# Mutating a minibinder against pantoate–beta-alanine ligase

The target is pantoate–beta-alanine ligase from Campylobacter jejuni.

Target sequence: MQVITSVKEAKQIVKDWKSHQLSIGYVPTMGFLHDGHLSLVKNAKTQDKVIVSIFVNPMQFGPNEDFSSYPRDLERDIKMCQDNGVDMVFIPDAAQMYLKNFSTYVDMNTITDKLCGAKRLGHFRGVCTVLAKFFNILNPDIVYMGQKDAQQCVVVRHMVDDLNFDLKIQICPIIREEDGLAKSSRNVYLTKKKEKRH

Starting binder: MSPYETLFDMNLDLYEFVLEHGPHPRVDEMIEKSDAARDALDRAGDDPEARRRALAKAAAVIAEYGVERVRAFLAELRAELARQ

Co-folded model of the target and the binder:
């Protein structure tokens, strides 16, 4: 497994894989991985190569969202990727993703602003912009997203169609209780470490 | 098949309609109820009372709308808009 922090190096590895006609499955994440992300990785293994990105995107956090306290455990995340057969973990810093004087955005009108988008100011612009950049860097064949945020899934699929990306968005089930209740893992991002010590 | 998956599929169809045709008062109401029901399933945690309320809310939304009723309703709306 290769751990890559350079955009140029990631593009070179992807070009090499594509020159051998290898397919790429891609799982975009903000890190702090759990069984839900690993389930997406498992689905992505139907492709020849699996990429996981770990990037807490500053552009998709609104003024009322907590960017600085977003959970981070990079060593654990890298180990989980290695143990699950990921071929590349791509971990760019914000300075490489958003160069000085960065001024280009991908935005989507009406749907992003009227329902959940109005409550999450700038969120979908940030999501669309960073994913468009990752799609151009990593050139994936299939991008795997969890069955979690229906509006985001629709927004991303629409962007793929509007911008003529040569890829598919595959929406995968998230691990849940039999009755559809969430397992406690999401409420546990911040508290599960504490509970396990008690 | 789970209540969460059923509500998610309904929301995909509803959001795709809004993307294609813009907001509609009835579609927006269905989205809000389905999103709230999924959010309750996510936030119930281990509290038995919250779990029962979340499951009841999901069941009520599915009983009122359901994937088949949503699809039939959206098909009728699309047909009506195509005549304009």

Every structure and effect described here is computational, coming from prediction and not from an assay.

## Helix 1 and its neighboring helices

The first mutant combines L12A, Y15D and L19K in the binder's helix 1. In the parent sequence, Leu12 touches the target's Ala150 and Ile171, Tyr15 lies against its Ile111, Ala150, Gln151 and Val154, and Leu19 meets its Ile111 and His158. This binder should bind far less avidly than the parent. No reliable pose emerges, probably because shrinking one side chain and charging two others spoils a largely nonpolar face.

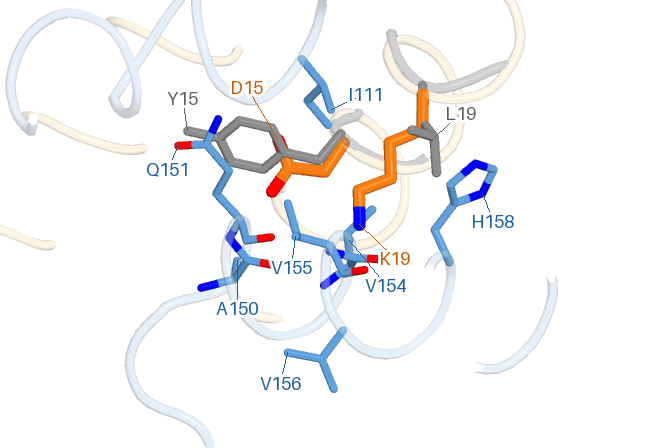
Y15D and L19K, laid onto the parent's pose near the target's Ile111, Val154 and His158, with old side chains gray, new ones orange and target residues blue. In every panel, a dashed line is a polar contact in that particular model; only those that persist from model to model count as bonds in the text.

Next come E16Y, L19K and R51Y. Binder Glu16 rests on target Val154, Leu19 on Ile111 and His158, and Arg51, in helix 3, on Leu181. Predicted affinity weakens greatly. Tyr16 gains a hydrogen bond to the target's Arg157, Lys19 adds its Val154, and Tyr51 moves to its Gly180. The pose shifts, however, and binder Pro3 and Tyr4 lose contacts with the target loop spanning Arg176 to Leu181, which may outweigh the gains.

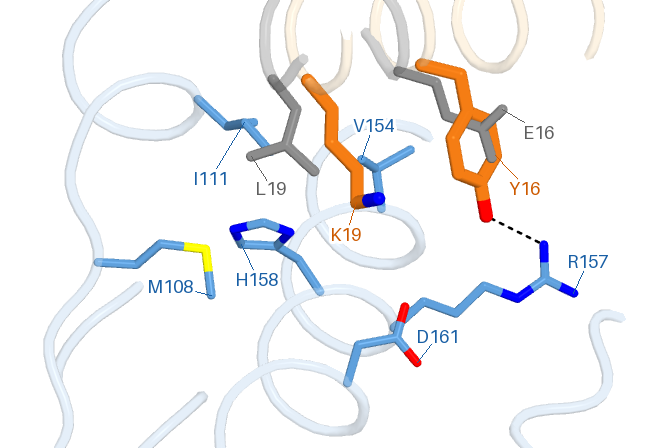
L19K and E16Y near the target's Ile111, Val154, Arg157 and His158.

E5M and I31M are modeled together. Binder Glu5 only grazes target Gln147 and Pro173, while Ile31, in helix 2, sits against target Leu115. The pair appears to impair binding. Met5 settles on Pro173, but Met31 finds no lasting partner, and binder Phe8 and Tyr15 shed contacts. A new peripheral contact seems poor compensation for looser packing elsewhere.

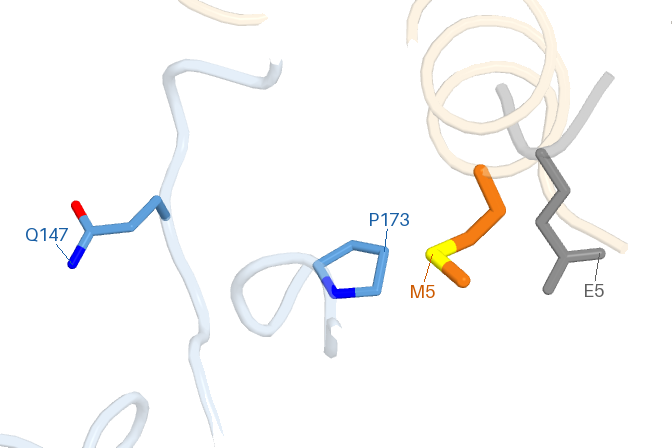
E5M beside the target's Gln147 and Pro173.

The binder next receives P3V, F8H and R51E. Its Pro3 touches target Asp179, Arg51 touches Leu181, and Phe8 nestles among Gln147, Lys148, Asp149, Ala150 and Ile171. The predicted outcome is a steep decline, with no dependable placement of the binder. A more polar ring at position 8 and an acid near the target's acidic loop are both plausible causes.

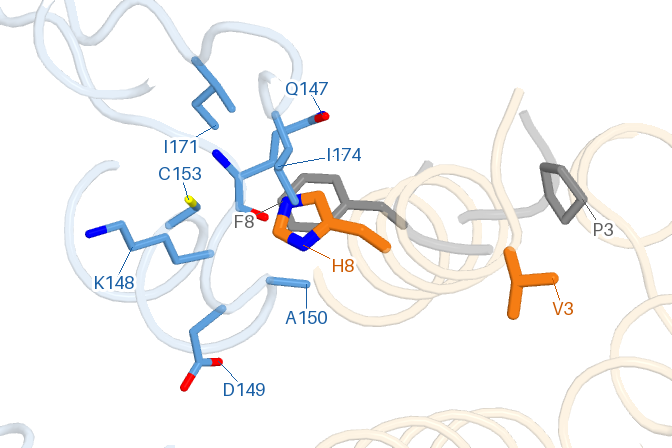
F8H and P3V, with the target's Gln147 to Ala150, Ile171 and Ile174.

Another mutant carries Y15A, R38E and D42L. Binder Tyr15 covers the target patch around Val154, Arg38 hydrogen-bonds to the backbone of target Lys148, and Asp42 forms salt bridges with target Lys148 and Arg176. Binding is expected to be much weaker, and the pose becomes uncertain. Losing a ring, a hydrogen-bond donor and a complementary charge at once could explain this.

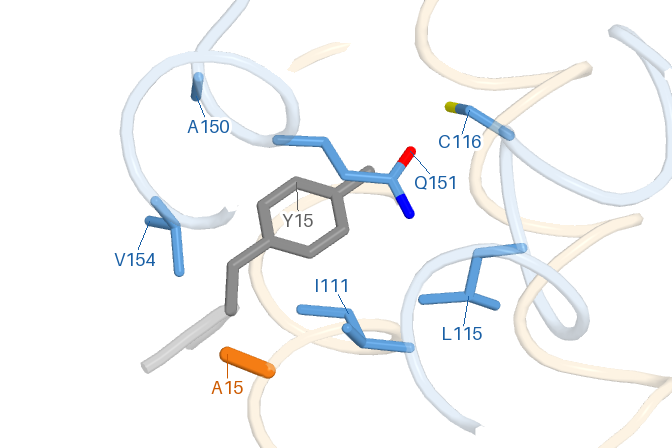
Y15A, laid onto the parent's pose near the target's Ile111, Ala150, Gln151 and Val154.

R51W alone replaces the binder arginine that leans on target Leu181. It weakens predicted affinity. Trp51 reaches both Gly180 and Leu181, but binder Pro3 leaves target Asp179, and Tyr4 loses its hydrogen bond to target Arg176 and its contact with Gly180. The same losses accompany the mutant containing R51Y, suggesting that a bulky ring here crowds the start of helix 1 off the loop.

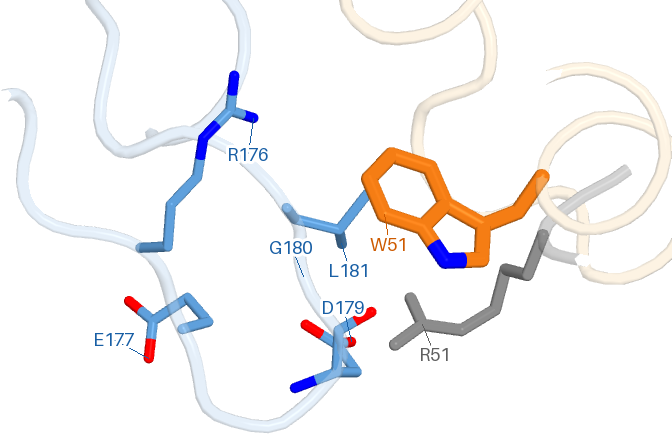
R51W beside the target's Arg176, Asp179, Gly180 and Leu181.

## Around the target's Gln147 to Ala150

F8S, I31M and R51K alter all three helices. Binder Phe8 occupies the site between target Gln147 to Ala150 and Ile171, Ile31 touches Leu115, and Arg51 touches Leu181. The combination appears to impair binding severely, and no trustworthy pose results. Serine would leave most of the ring's space empty, though the other mutations may contribute.

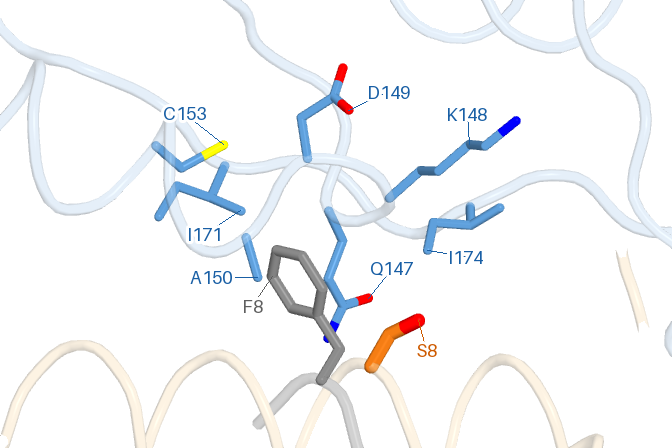
F8S near the target's Gln147 to Ala150 and Ile171.

A single mutation, F8M, puts a flexible chain in place of that same binder ring. The computed result is a large decline. Met8 keeps target Gln147, Lys148 and Ala150 but misses Asp149 and Ile171. Being hydrophobic is evidently not enough, and the site probably favors phenylalanine's broad, rigid shape.

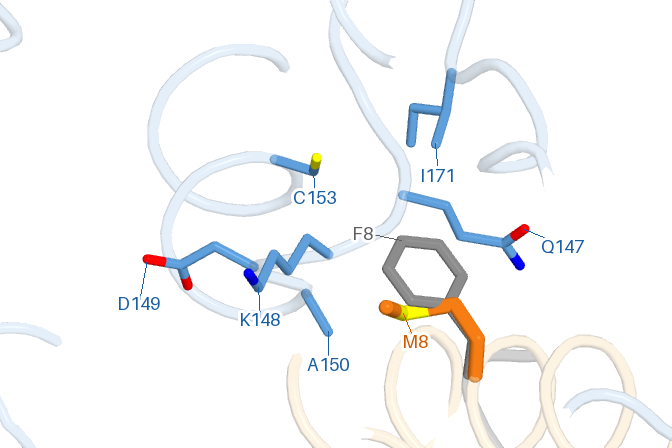
F8M among the target's Gln147 to Ala150, Cys153 and Ile171.

F8L and R51Y again replace the binder's ring beside target Ala150 and its arginine on target Leu181. This mutant should bind far less tightly than the parent. Its position on the target is unresolved, but the outcome agrees with the single mutants, which disfavor an aliphatic chain at position 8 and a bulky ring at 51.

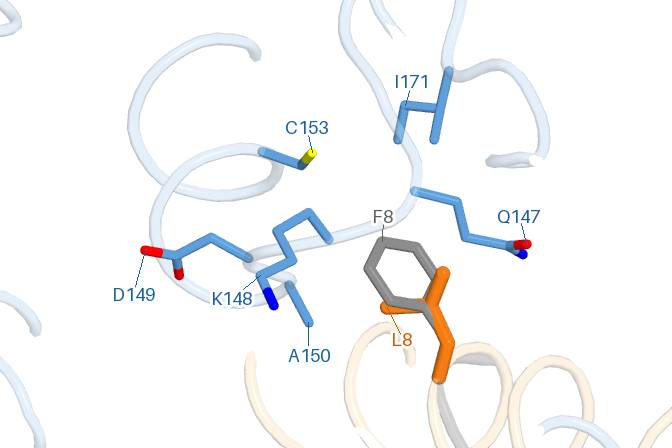
F8L, laid onto the parent's pose near the target's Gln147 to Ala150 and Ile171.

F8H and L12F change binder neighbors one turn apart, both of which touch target Ala150 and Ile171. Predicted affinity falls. His8 hydrogen-bonds to the target's Gln147, including its backbone, but loses Asp149 and Ile171. Phe12 exchanges Ala150 for Cys153 and Val154 while keeping Ile171. The decline is milder than in other position 8 mutants, perhaps because these contacts partly compensate.

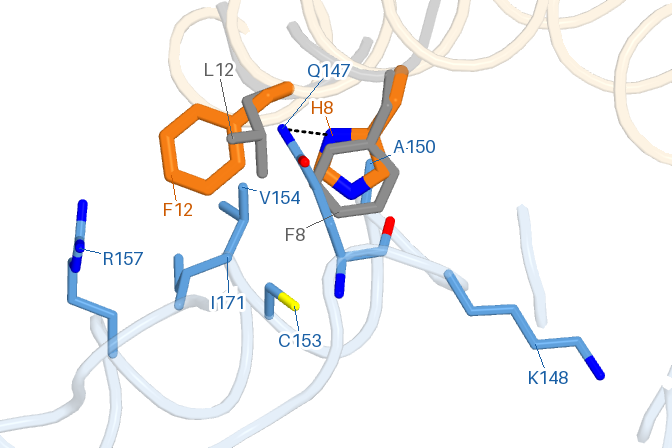
F8H and L12F near the target's Gln147, Ala150, Cys153, Val154 and Ile171.

## The target's Val154 helix and Asp179 loop

The next model has L12M and Y15H. Binder Leu12 contacts target Ala150 and Ile171, and Tyr15 contacts Ile111, Ala150, Gln151 and Val154. The pair appears to enhance binding, and this mutant becomes the parent sequence. Met12 keeps leucine's partners and adds Cys153 and Val154, while His15 gives up only Ile111, and binder Phe8 loses target Asp149. Methionine may follow the target's surface more closely, although neither mutation is tested alone.

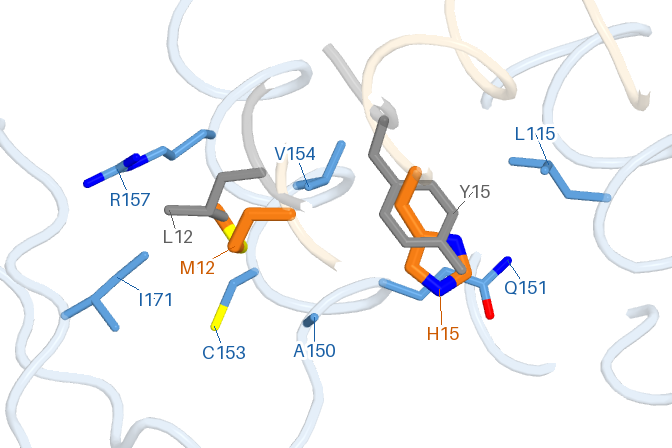
Y15H and L12M against the target's Ala150, Gln151, Cys153, Val154 and Ile171.

P3L replaces the binder proline that rests on target Asp179. The prediction is essentially no change, so the parent stays. Leu3 forms a backbone-to-backbone hydrogen bond with Asp179, and binder Phe8 regains target Asp149. Unlike proline, leucine has a backbone NH to donate, but the new bond may merely offset the lost packing.

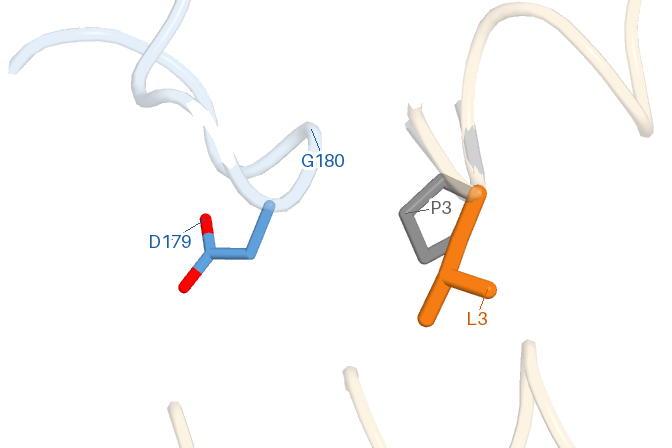
P3L beside the target's Asp179 and Gly180.

L55P changes a binder residue in helix 3 that lies against target Asp179 and Leu181. This binder should bind more avidly than the parent, and it is carried forward. Pro55 keeps both partners, while target Gly180 now touches binder Leu41 in place of Tyr4. Proline usually strains a helix, and the contacts do not explain the gain, though a small reseating of the loop is possible.

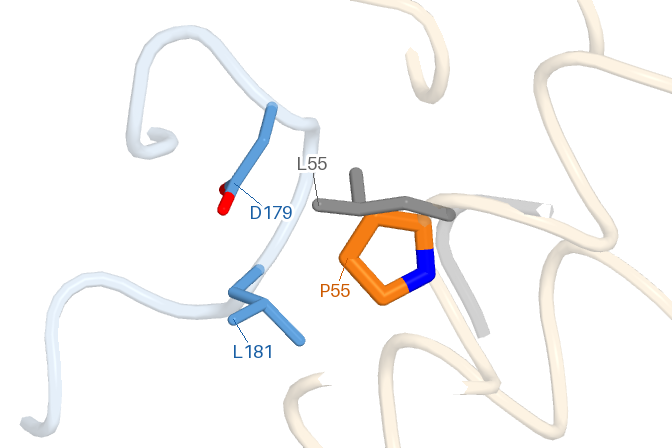
L55P beside the target's Asp179 and Leu181.

M12F, L41I and R51V follow. Binder Met12 spans target Ala150, Cys153, Val154 and Ile171, Leu41 touches Gly180 and Leu181, and Arg51 touches Leu181. Computed affinity drops sharply. Phe12 again misses Ala150, Ile41 loses Gly180, and Val51 only brushes Leu181 and Lys194. The beta-branched replacements probably lack the reach to hold the loop, but the loss cannot be assigned to one mutation.

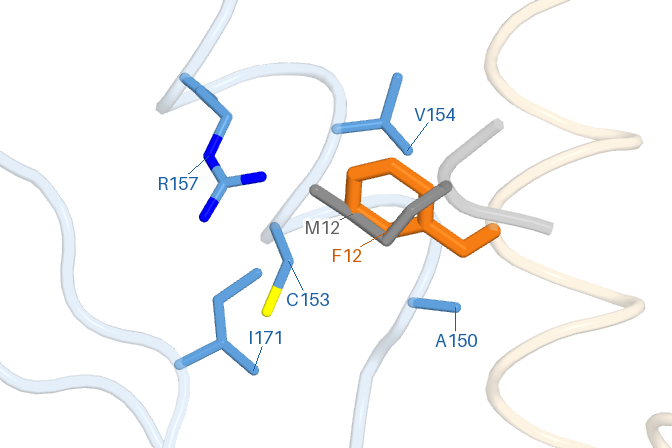
M12F near the target's Ala150, Cys153, Val154 and Ile171.

P3L is now modeled with N11L and E64Q. Binder Pro3 sits on target Asp179, Asn11 skims Ala150, and Glu64 has no stable target contact. The set appears to enhance binding and becomes the parent. Leu3 rests on Asp179 and makes a backbone hydrogen bond with target Glu178, which binder Ser2 also touches. Binder Tyr4 bonds to the backbone of target Gln147 and regains Gly180.

Some contacts go, including binder Phe8 with target Ile171 and binder Arg38 with target Lys148, and Leu11 and Gln64 add none. A better-seated N-terminus may explain the gain, but P3L alone was neutral in an earlier parent, so it cannot take sole credit.

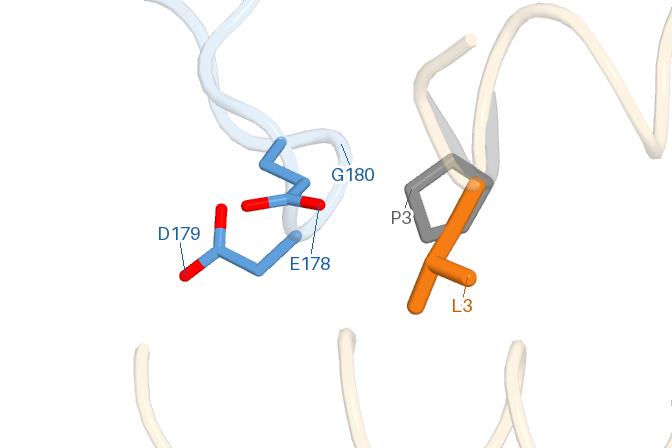
P3L beside the target's Glu178, Asp179 and Gly180.

The binder then receives Y4R and A59R. Its Tyr4 bonds to the backbone of target Gln147 and lies against Arg176 and Gly180, while Ala59 has no steady partner. No real change in binding is predicted, and the parent is kept. Arg4 preserves the hydrogen bond but loses Gly180 and brings a like charge close to Arg176, and Arg59 grazes target Asp179. These costs may be balanced as binder Phe8 regains target Ile171 and binder Arg51 bonds to the backbone of target Ala182.

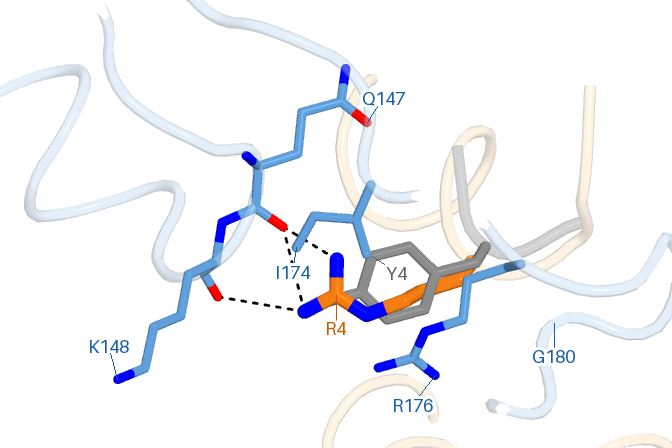
Y4R near the target's Gln147, Arg176 and Gly180.

H15D, A44I and P55L come together. Binder His15 lies on target Ala150, Gln151 and Val154, Ala44 scarcely reaches Leu181, and Pro55 touches Asp179 and Leu181. This mutant should bind much less avidly than the parent. Asp15 trades Ala150 for target Leu115, Ile44 makes no lasting contact, and Leu55 keeps proline's partners. Binder Ser2 and Leu3 leave target Glu178, and Leu41 leaves Gly180. Placing an acid on a largely nonpolar patch and undoing L55P probably both cost something.

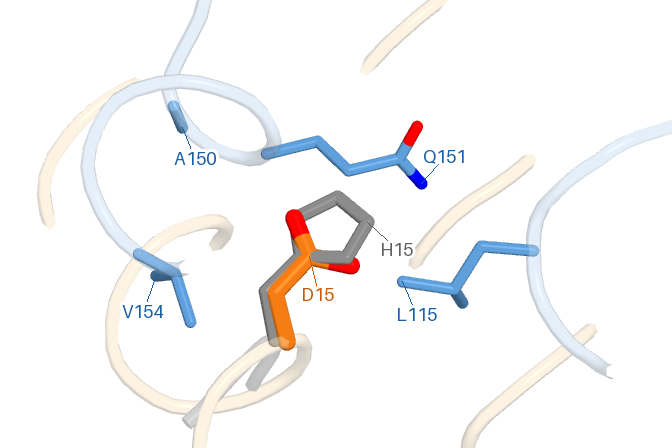
H15D near the target's Leu115, Ala150, Gln151 and Val154.

## The whole interface

The best design carries P3L, N11L, L12M, Y15H, L55P and E64Q. It is predicted to bind far better than the starting binder, with a confidently modeled interface.

Final binder: MSLYETLFDMLMDLHEFVLEHGPHPRVDEMIEKSDAARDALDRAGDDPEARRRAPAKAAAVIAQYGVERVRAFLAELRAELARQ

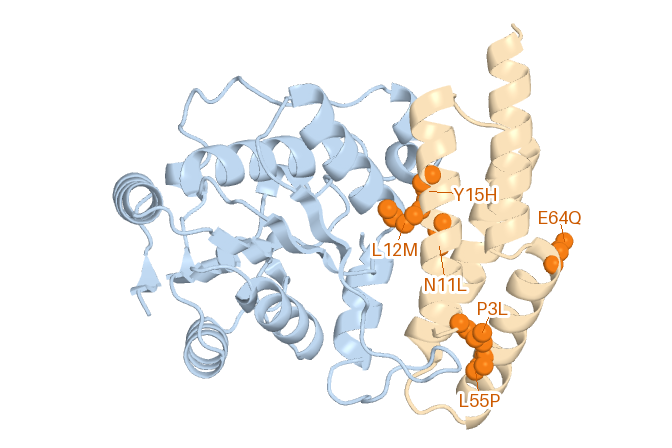
The final complex, with the target pale blue, the binder pale orange and side chains that differ from the start as orange spheres.

The predictions favor a binder whose helix 1 fits closely against the target from Gln147 to His158. Position 8 wants phenylalanine, since every mutant replacing it fares worse. Methionine at 12 and histidine at 15 are favored as a pair around the target's Ala150 and Val154, with nonpolar Leu19 continuing the face toward His158.

The target loop from Arg176 to Leu181 provides the other anchor. Here the models favor backbone hydrogen bonding from binder Leu3 in the company of Leu11 and Gln64, along with proline at 55. They retain leucine at 41, the long arginine chain at 51, and an acid at 42 to pair with target Arg176. Position 4 accepts tyrosine or, alongside A59R, arginine.

The predictions argue against small or aliphatic side chains at binder position 8 and bulky rings at 51. Phenylalanine at 12, aspartate or alanine at 15 and lysine at 19 also look unfavorable, although these appear only in combination with other mutations.